Mutating a minibinder against a phage KTSC domain protein

The target is a KTSC domain containing protein from an uncultured Caudovirales phage: MTELIAKPIVKNKMWIVESEGTKVGNIMSVDEGGVVYLHDDQRETFPTIKILQKKYNIEFVKAEKPKKEKLDTYEVYGFPTNSAPQNQVLDVQRYLPIYTKGSKSKSFFCAGYYIIKFSSTWVRAYCPKLITLNRYEYQGPFKTQERMVEAMREANGQ

The starting binder has 66 residues and three helices: GESLEEELQKIFDAAFNEYENNEYVFDEKILEKVFKRIKKVLKKFGEPNGFEFYFYKFLDFLFYDQ

Predicted starting complex, target first:
């Protein structure tokens, strides 16, 4: 029997439910004053959050600010990152400084600053996922935020 | 191609980019913005009852798909 913890996402409206650090569901308030609990492909409705809490013995915790640790400066091929890089590789065809955040991770990130066009305008990006750069038009890598902002203003016609 | 899944993917990708730009700081305003965008897209495609499922998948994408 695993203890369940509900972490608030939107105050009094949305929670993630975890079991030992793994997401097992979520809880949402509905306009009619009840709540919906989604878990294991099941959708359950409760008149109050208290009834849901009692049924599953869920511990509701307060939202905590993420702890920001002082980070050492990290770089991948001269481009900054916000995390300790692993599996570093330079994609020479696209000139992308690629890394992962864990040795076994299959999620690739690109070091540096970028601008990306998700729809009609160019927006800032820092250390985006490689797959995002595969899906959308982008410019970069830039080594500094200032170069990125300059590129963004030019691309948006300012 | 404007499939439902393609439009939702754009919402997810843009939201994750904002999350990364804020140094992975949990930002309820980003989540509320995503909430509204998902509801709008689902209404556009005639699937308003799908919100909870797709928001669940967005939470996986944001917090656990790394």
């Amino acid at each position: 029997m695993t203890e369940l913890i509900a972490k608030p996402i939107v105050k009094n409206k949305m929670w993630i439910v975890e079991s030992e650090g793994t997401k097992v569901g979520n809880i949402m308030s509905v306009d009619e004053g009840g709540v919906v609990y989604l878990h294991d492909d099941q959708r359950e409705t409760f008149p109050t959050i208290k009834i849901l809490q009692k049924k599953y013995n869920i511990e509701f915790v307060k939202a905590e600010k993420p702890k920001k640790e002082k980070l050492d400066t990290y770089e991948v091929y001269g481009f900054p990152t916000n995390s300790a890089p692993q599996n570093q590789v330079l994609d020479v065809q696209r000139y992308l400084p690629i890394y992962t955040k864990g040795s076994k991770s299959k999620s690739f990130f690109c070091a540096g600053y970028y601008i990306i066009k998700f729809s009609s305008t160019w927006v800032r990006a820092y250390c985006p996922k490689l797959i995002t750069l595969n899906r959308y038009e982008y410019q970069g890598p830039f080594k500094t935020q200032e170069r990125m902002v300059e590129a963004m203003r030019e691309a948006n016609g300012q | 191609g404007e499939s439902l899944e393609e439009e939702l993917q754009k919402i997810f990708d843009a939201a994750f980019n904002e999350y990364e730009n804020n140094e992975y700081v949990f930002d309820e305003k980003i989540l509320e913005k995503v909430f509204k965008r998902i509801k709008k897209v689902l209404k556009k495609f005639g699937e308003p009852n799908g919100f909870e499922f797709y928001f669940y998948k967005f939470l996986d994408f944001l917090f656990y798909d790394q």

Helix 1 lies against the target's Phe118, Lys129, Arg135 and Tyr136. Helices 2 and 3 cover nonpolar strand residues of the target, including Ile9, Val10, Met14, Ile16 and Met28, with Lys23 and Arg43 alongside. All structures and binding outcomes here are computed, and none is measured. Mutations always refer to the binder.

1. Could Y64F/D65E cost the binder some of its grip? No, the predicted grip stays as before. Without its hydroxyl, residue 64 loses a hydrogen bond to target Glu18, but the ring stays against target Lys23 and reaches Ile16. Residue 65 gives up its backbone hydrogen bond to target Lys129. Neither bond seems essential, and the start remains the running best.

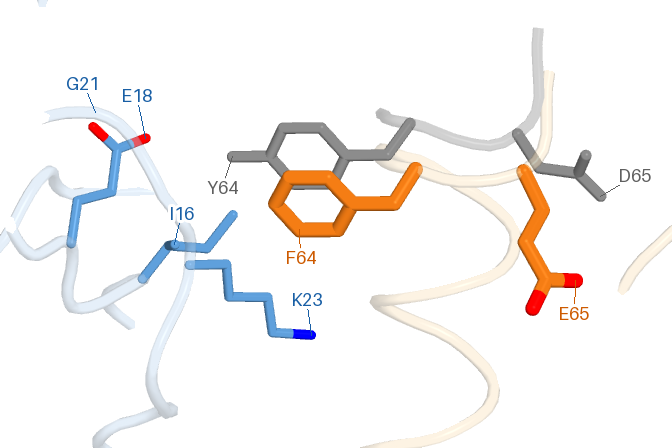
Y64F/D65E near target Ile16, Glu18 and Lys23, with old side chains gray, new ones orange and target residues blue. The close-ups each come from a single predicted structure, whose polar contacts are dashed; the text goes by what most predictions agree on, which may be fewer bonds.

2. Which binds more tightly, the N17F/F51L mutant or the running best? The running best, by a wide predicted margin. Binder Asn17 sits against target Phe118 and Ala125 and hydrogen-bonds to the Arg124 backbone, while binder Phe51 meets target Met28. The mutant cannot be placed reliably. A ring may be too bulky at 17, though either mutation could be responsible.

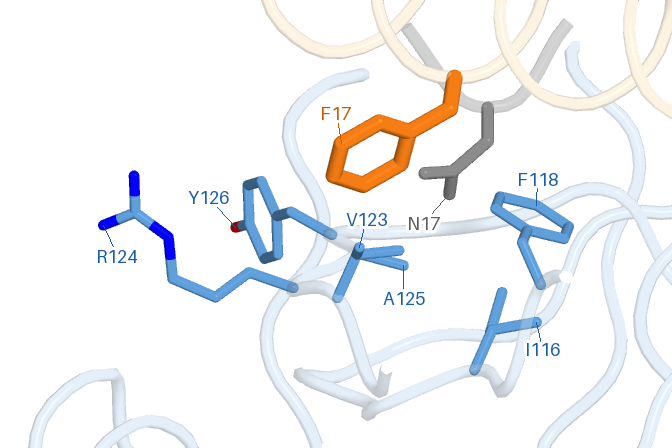
N17F beside target Phe118, Arg124 and Ala125.

3. What does E28I/D60Q do to the interaction? Nothing notable; it is predicted to hold. Ile28 only grazes target Val10, where glutamate rested, and residue 60 loses a faint contact with target Lys23. The binder shifts, its Leu31 trading target Ile9 for Val10 and Met14, so gains and losses may cancel.

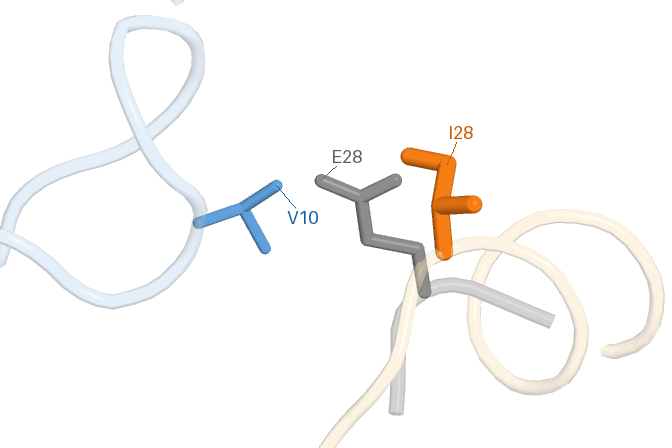
E28I by target Val10, with the old binder laid onto the new pose.

4. What's the likely effect of V25I/Y64K? No real change is predicted. Ile25 rests on target Pro66 as valine did. Lys64 loses the tyrosine's contacts with target Glu18 and Lys23, suggesting that even the ring is dispensable. The starting design stays.

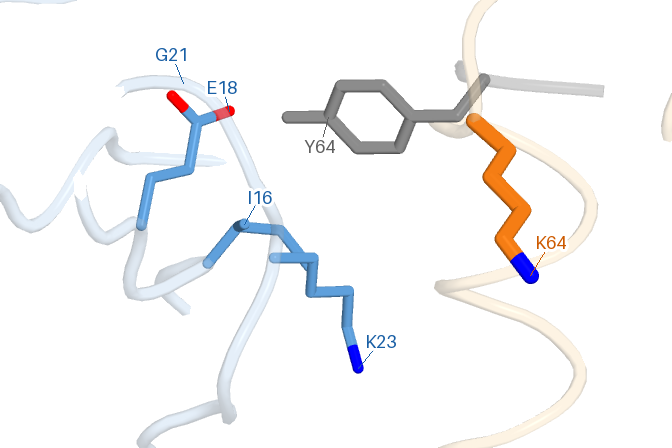
Y64K near target Ile16, Glu18 and Lys23.

5. Does A15G/Y24L improve on the running best? Yes, predicted binding improves, and both mutations are carried forward. Residue 15 has no lasting target contact in either form. Leu24 exchanges the tyrosine's hydrogen bond to target Lys101 for glancing contacts with target Pro66, Lys68 and Lys101. These contacts do not explain the gain.

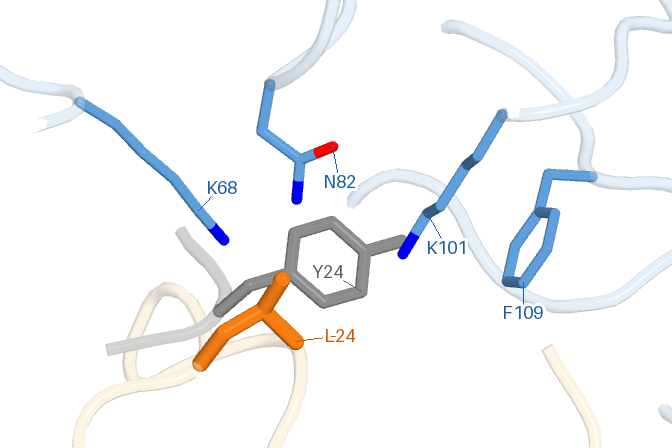
Y24L among target Lys68, Asn82, Lys101 and Phe109.

6. Will F55R/D65E let the binder engage more strongly? No, about as strongly in the model, and neither is kept. Arg55 lies on target Met14 and Met28 as phenylalanine did, its long carbon chain perhaps standing in for the ring. Residue 65 swaps a backbone hydrogen bond to target Ser107 for a bond to Ser105, while still touching Ser107.

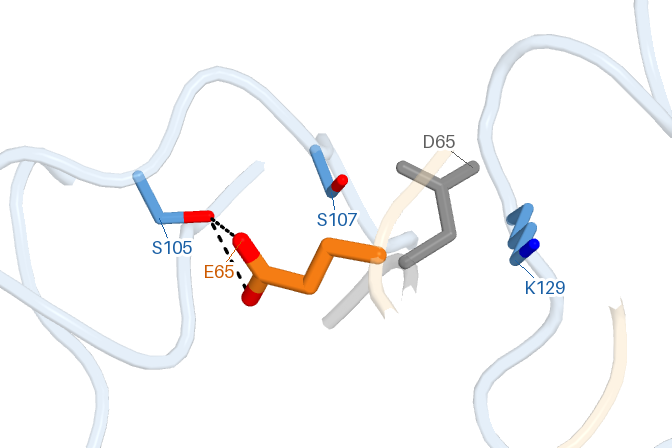
D65E near target Ser105, Ser107 and Lys129.

7. Could Q9R/A14V loosen the grip? No, the computed grip is unchanged, as is the running best. Arg9 keeps the glutamine's contact with target Arg135 but brings two positive charges together. Val14, like alanine, rests against target Phe118. The effects may be small or may offset each other.

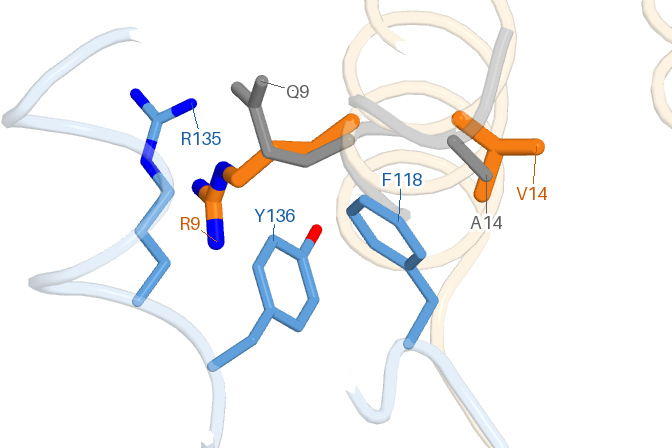
Q9R/A14V beside target Phe118, Arg135 and Tyr136.

8. Between D60G/D65Q and the running best, which holds the target more tightly? The prediction favors the running best. There, binder Asp60 now forms a salt bridge with target Lys23, which glycine cannot supply, and glycine may also weaken helix 3. Gln65 hydrogen-bonds to target Lys129 in place of Ser107. The lost bridge is a plausible cause, since D60Q was tolerated when that contact was only faint.

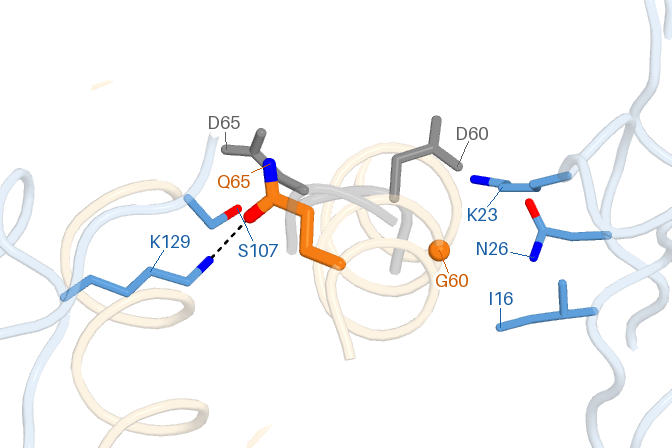
D60G/D65Q with target Lys23, Asn26, Ser107 and Lys129.

9. What does N21L/F26M do to the interaction? It is predicted to loosen it. Binder Asn21 hydrogen-bonds to the backbone of target Arg124 and Tyr126; leucine lies along the same stretch but has no polar group to offer it. Met26 loses the phenylalanine's contact with target Ile9. Either loss could matter.

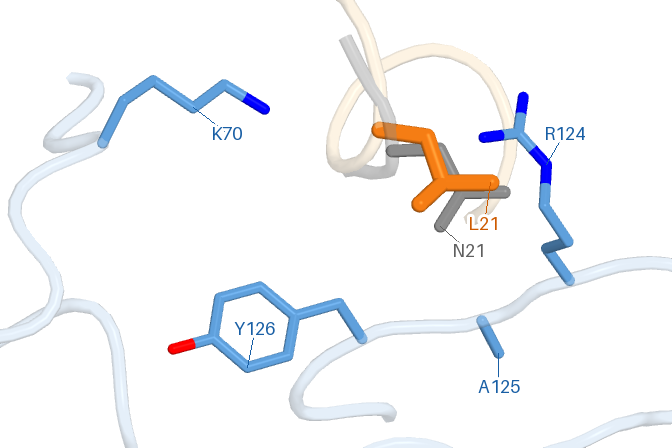
N21L against target Arg124, Ala125 and Tyr126.

10. What's the likely effect of D13N/D60S? A large loss in predicted binding, with no dependable placement on the target. In the running best, binder Asp13 forms a salt bridge with target Arg135 and a hydrogen bond with Tyr136, while binder Asp60 pairs with target Lys23. Both replacements are neutral, so removing two charge pairs at once probably explains the drop.

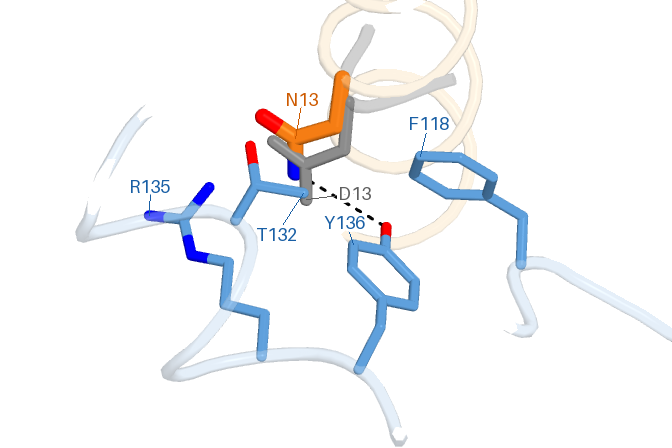
D13N among target Phe118, Thr132, Arg135 and Tyr136.

11. Does Q9Y/D13W bind better than the running best? No, predicted binding declines sharply, and the model finds no convincing arrangement. Binder Gln9 and Asp13 both meet target Arg135. Two large rings may crowd this spot, and tryptophan cannot replace the salt bridge. Suspicion again falls on position 13, although it has not been changed alone.

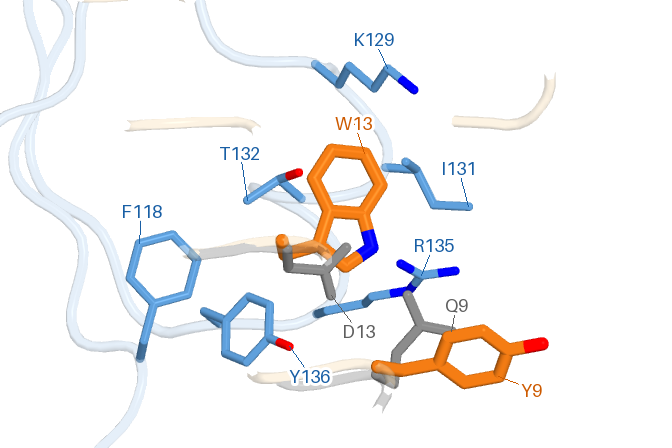
Q9Y/D13W laid onto the earlier design's pose, near target Phe118, Thr132, Arg135 and Tyr136.

12. Will F16K/D65E let the binder engage more strongly? No, it is expected to engage less strongly. Binder Phe16 lies against target Phe109 and Lys129; lysine loses that packing and sets a positive charge beside Lys129. Glu65 loses the bond to target Ser107 and merely brushes Lys129. Since D65E was tolerated in earlier pairs, F16K is the likelier cause.

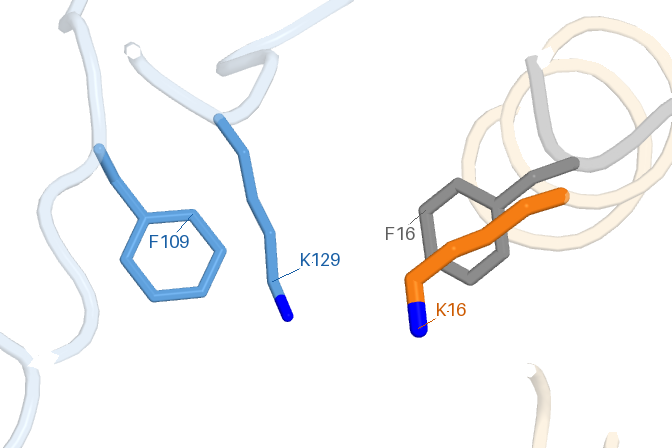
F16K beside target Phe109 and Lys129.

13. Could A14I/F61Y cost the binder some grip? No, the predicted grip tightens, and this mutant becomes the running best. Ile14 offers target Phe118 a larger nonpolar side chain than alanine. Where binder Phe61 hardly reached target Lys129, Tyr61 rests against it, makes a backbone hydrogen bond to it, and also bonds to target Arg135. The added hydroxyl suits this charged patch, but the credit cannot be divided between the mutations.

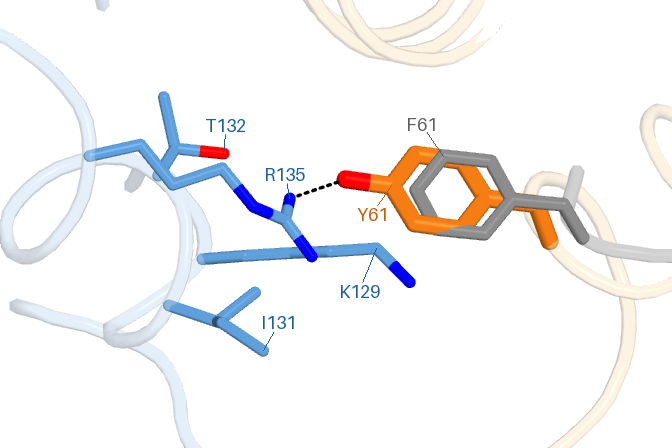
F61Y near target Lys129, Ile131, Thr132 and Arg135.

14. Which binds more tightly, N17T/Y56S or the running best? The mutant is predicted to, and both mutations are kept. Thr17 stays against target Phe118 and Ala125 without the bond to the Arg124 backbone, so bulk seems a better explanation for any trouble with N17F than that lost bond. Ser56 gives up the tyrosine's broad packing, keeps its backbone bond to target Lys23, and adds hydrogen bonds to Lys23 and Asn26, polar partners suited to a small hydroxyl side chain. Elsewhere, binder Gln9 and Asp13 gain hydrogen bonds to target Arg135 and Thr132, respectively.

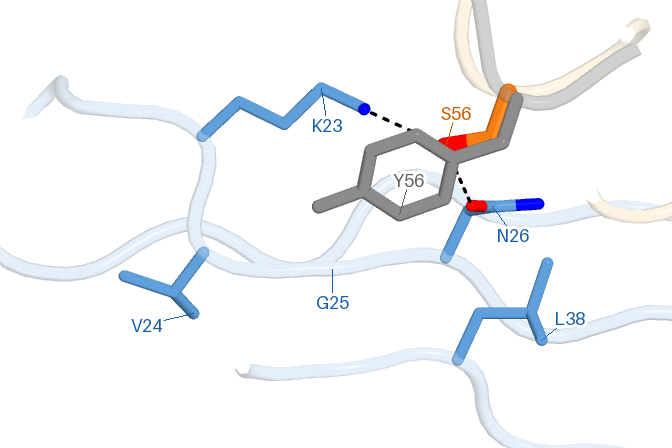
Y56S beside target Lys23, Gly25, Asn26 and Leu38.

15. What does K10E/L62V do to the interaction? It loosens the modelled interaction. Binder Lys10 hydrogen-bonds to the backbone of target Phe118, whereas Glu10 bonds to target Ser119 and touches Tyr136. Residue 62 makes no lasting contact either way. Salt bridges appear elsewhere, but binder Tyr19 and Glu23 lose their backbone hydrogen bonds with target Lys68, which may outweigh them.

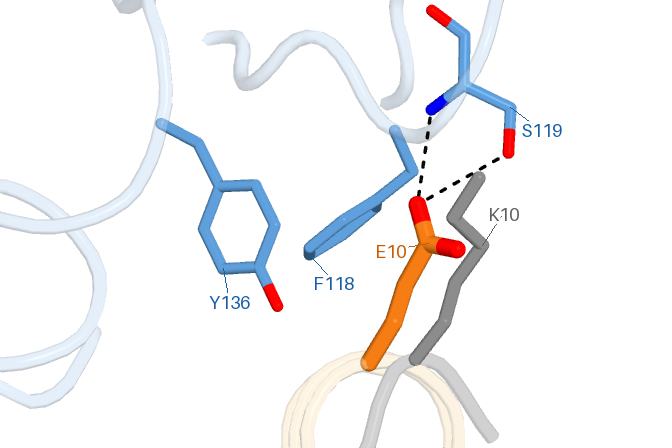
K10E near target Phe118, Ser119 and Tyr136.

16. What's the likely effect of E2R/K10E? A loss in binding is predicted. Neither residue at position 2 engages the target steadily. Glu10 again switches from target Phe118 to Ser119, and the same bonds to target Lys68 vanish. A repeated loss with different partner mutations points to the charge reversal at 10.

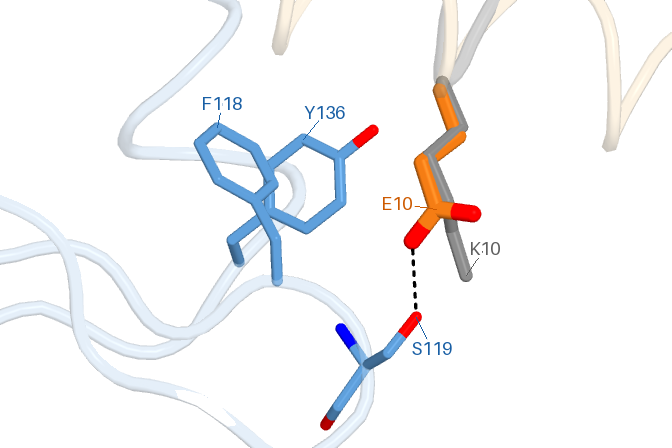
K10E with target Phe118, Ser119 and Tyr136.

The best design overall is mutant 14, which carries A14I/A15G/N17T/Y24L/Y56S/F61Y and is predicted to bind far better than the start: GESLEEELQKIFDIGFTEYENNELVFDEKILEKVFKRIKKVLKKFGEPNGFEFYFSKFLDYLFYDQ

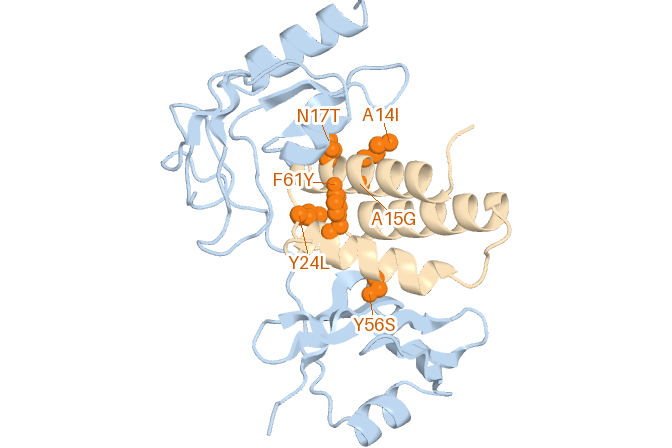
The whole final complex, with the target pale blue, the binder pale orange and side chains that differ from the start as orange spheres.

So what does this target want? Because the mutations come in pairs, each single preference is an inference. On binder helix 1, the predictions favor aspartate at 13 facing target Arg135 and Tyr136, a nonpolar ring at 16 against target Phe109 and Lys129, and lysine at 10 and asparagine at 21 to bond with the target backbone. Beside target Phe118, they favor a nonpolar residue at 14 and a compact one at 17.

On helix 3, they favor a small hydrogen-bonding residue at 56 and an acid at 60, both facing target Lys23, and tyrosine at 61 by target Lys129. Binder Phe26, Leu31, Phe35, Leu59 and Phe63 cover the target's nonpolar strands, though most are untested. Binder Gly15 and Leu24 are favored together for no evident reason, while positions 25, 28, 55 and 64 tolerate the changes tried, as does 65 with glutamate. The predictions argue against neutralizing 13 and 60 together, large rings at 13 or 17, lysine at 16, glutamate at 10, and giving up the backbone bonds at 21 along with the ring at 26.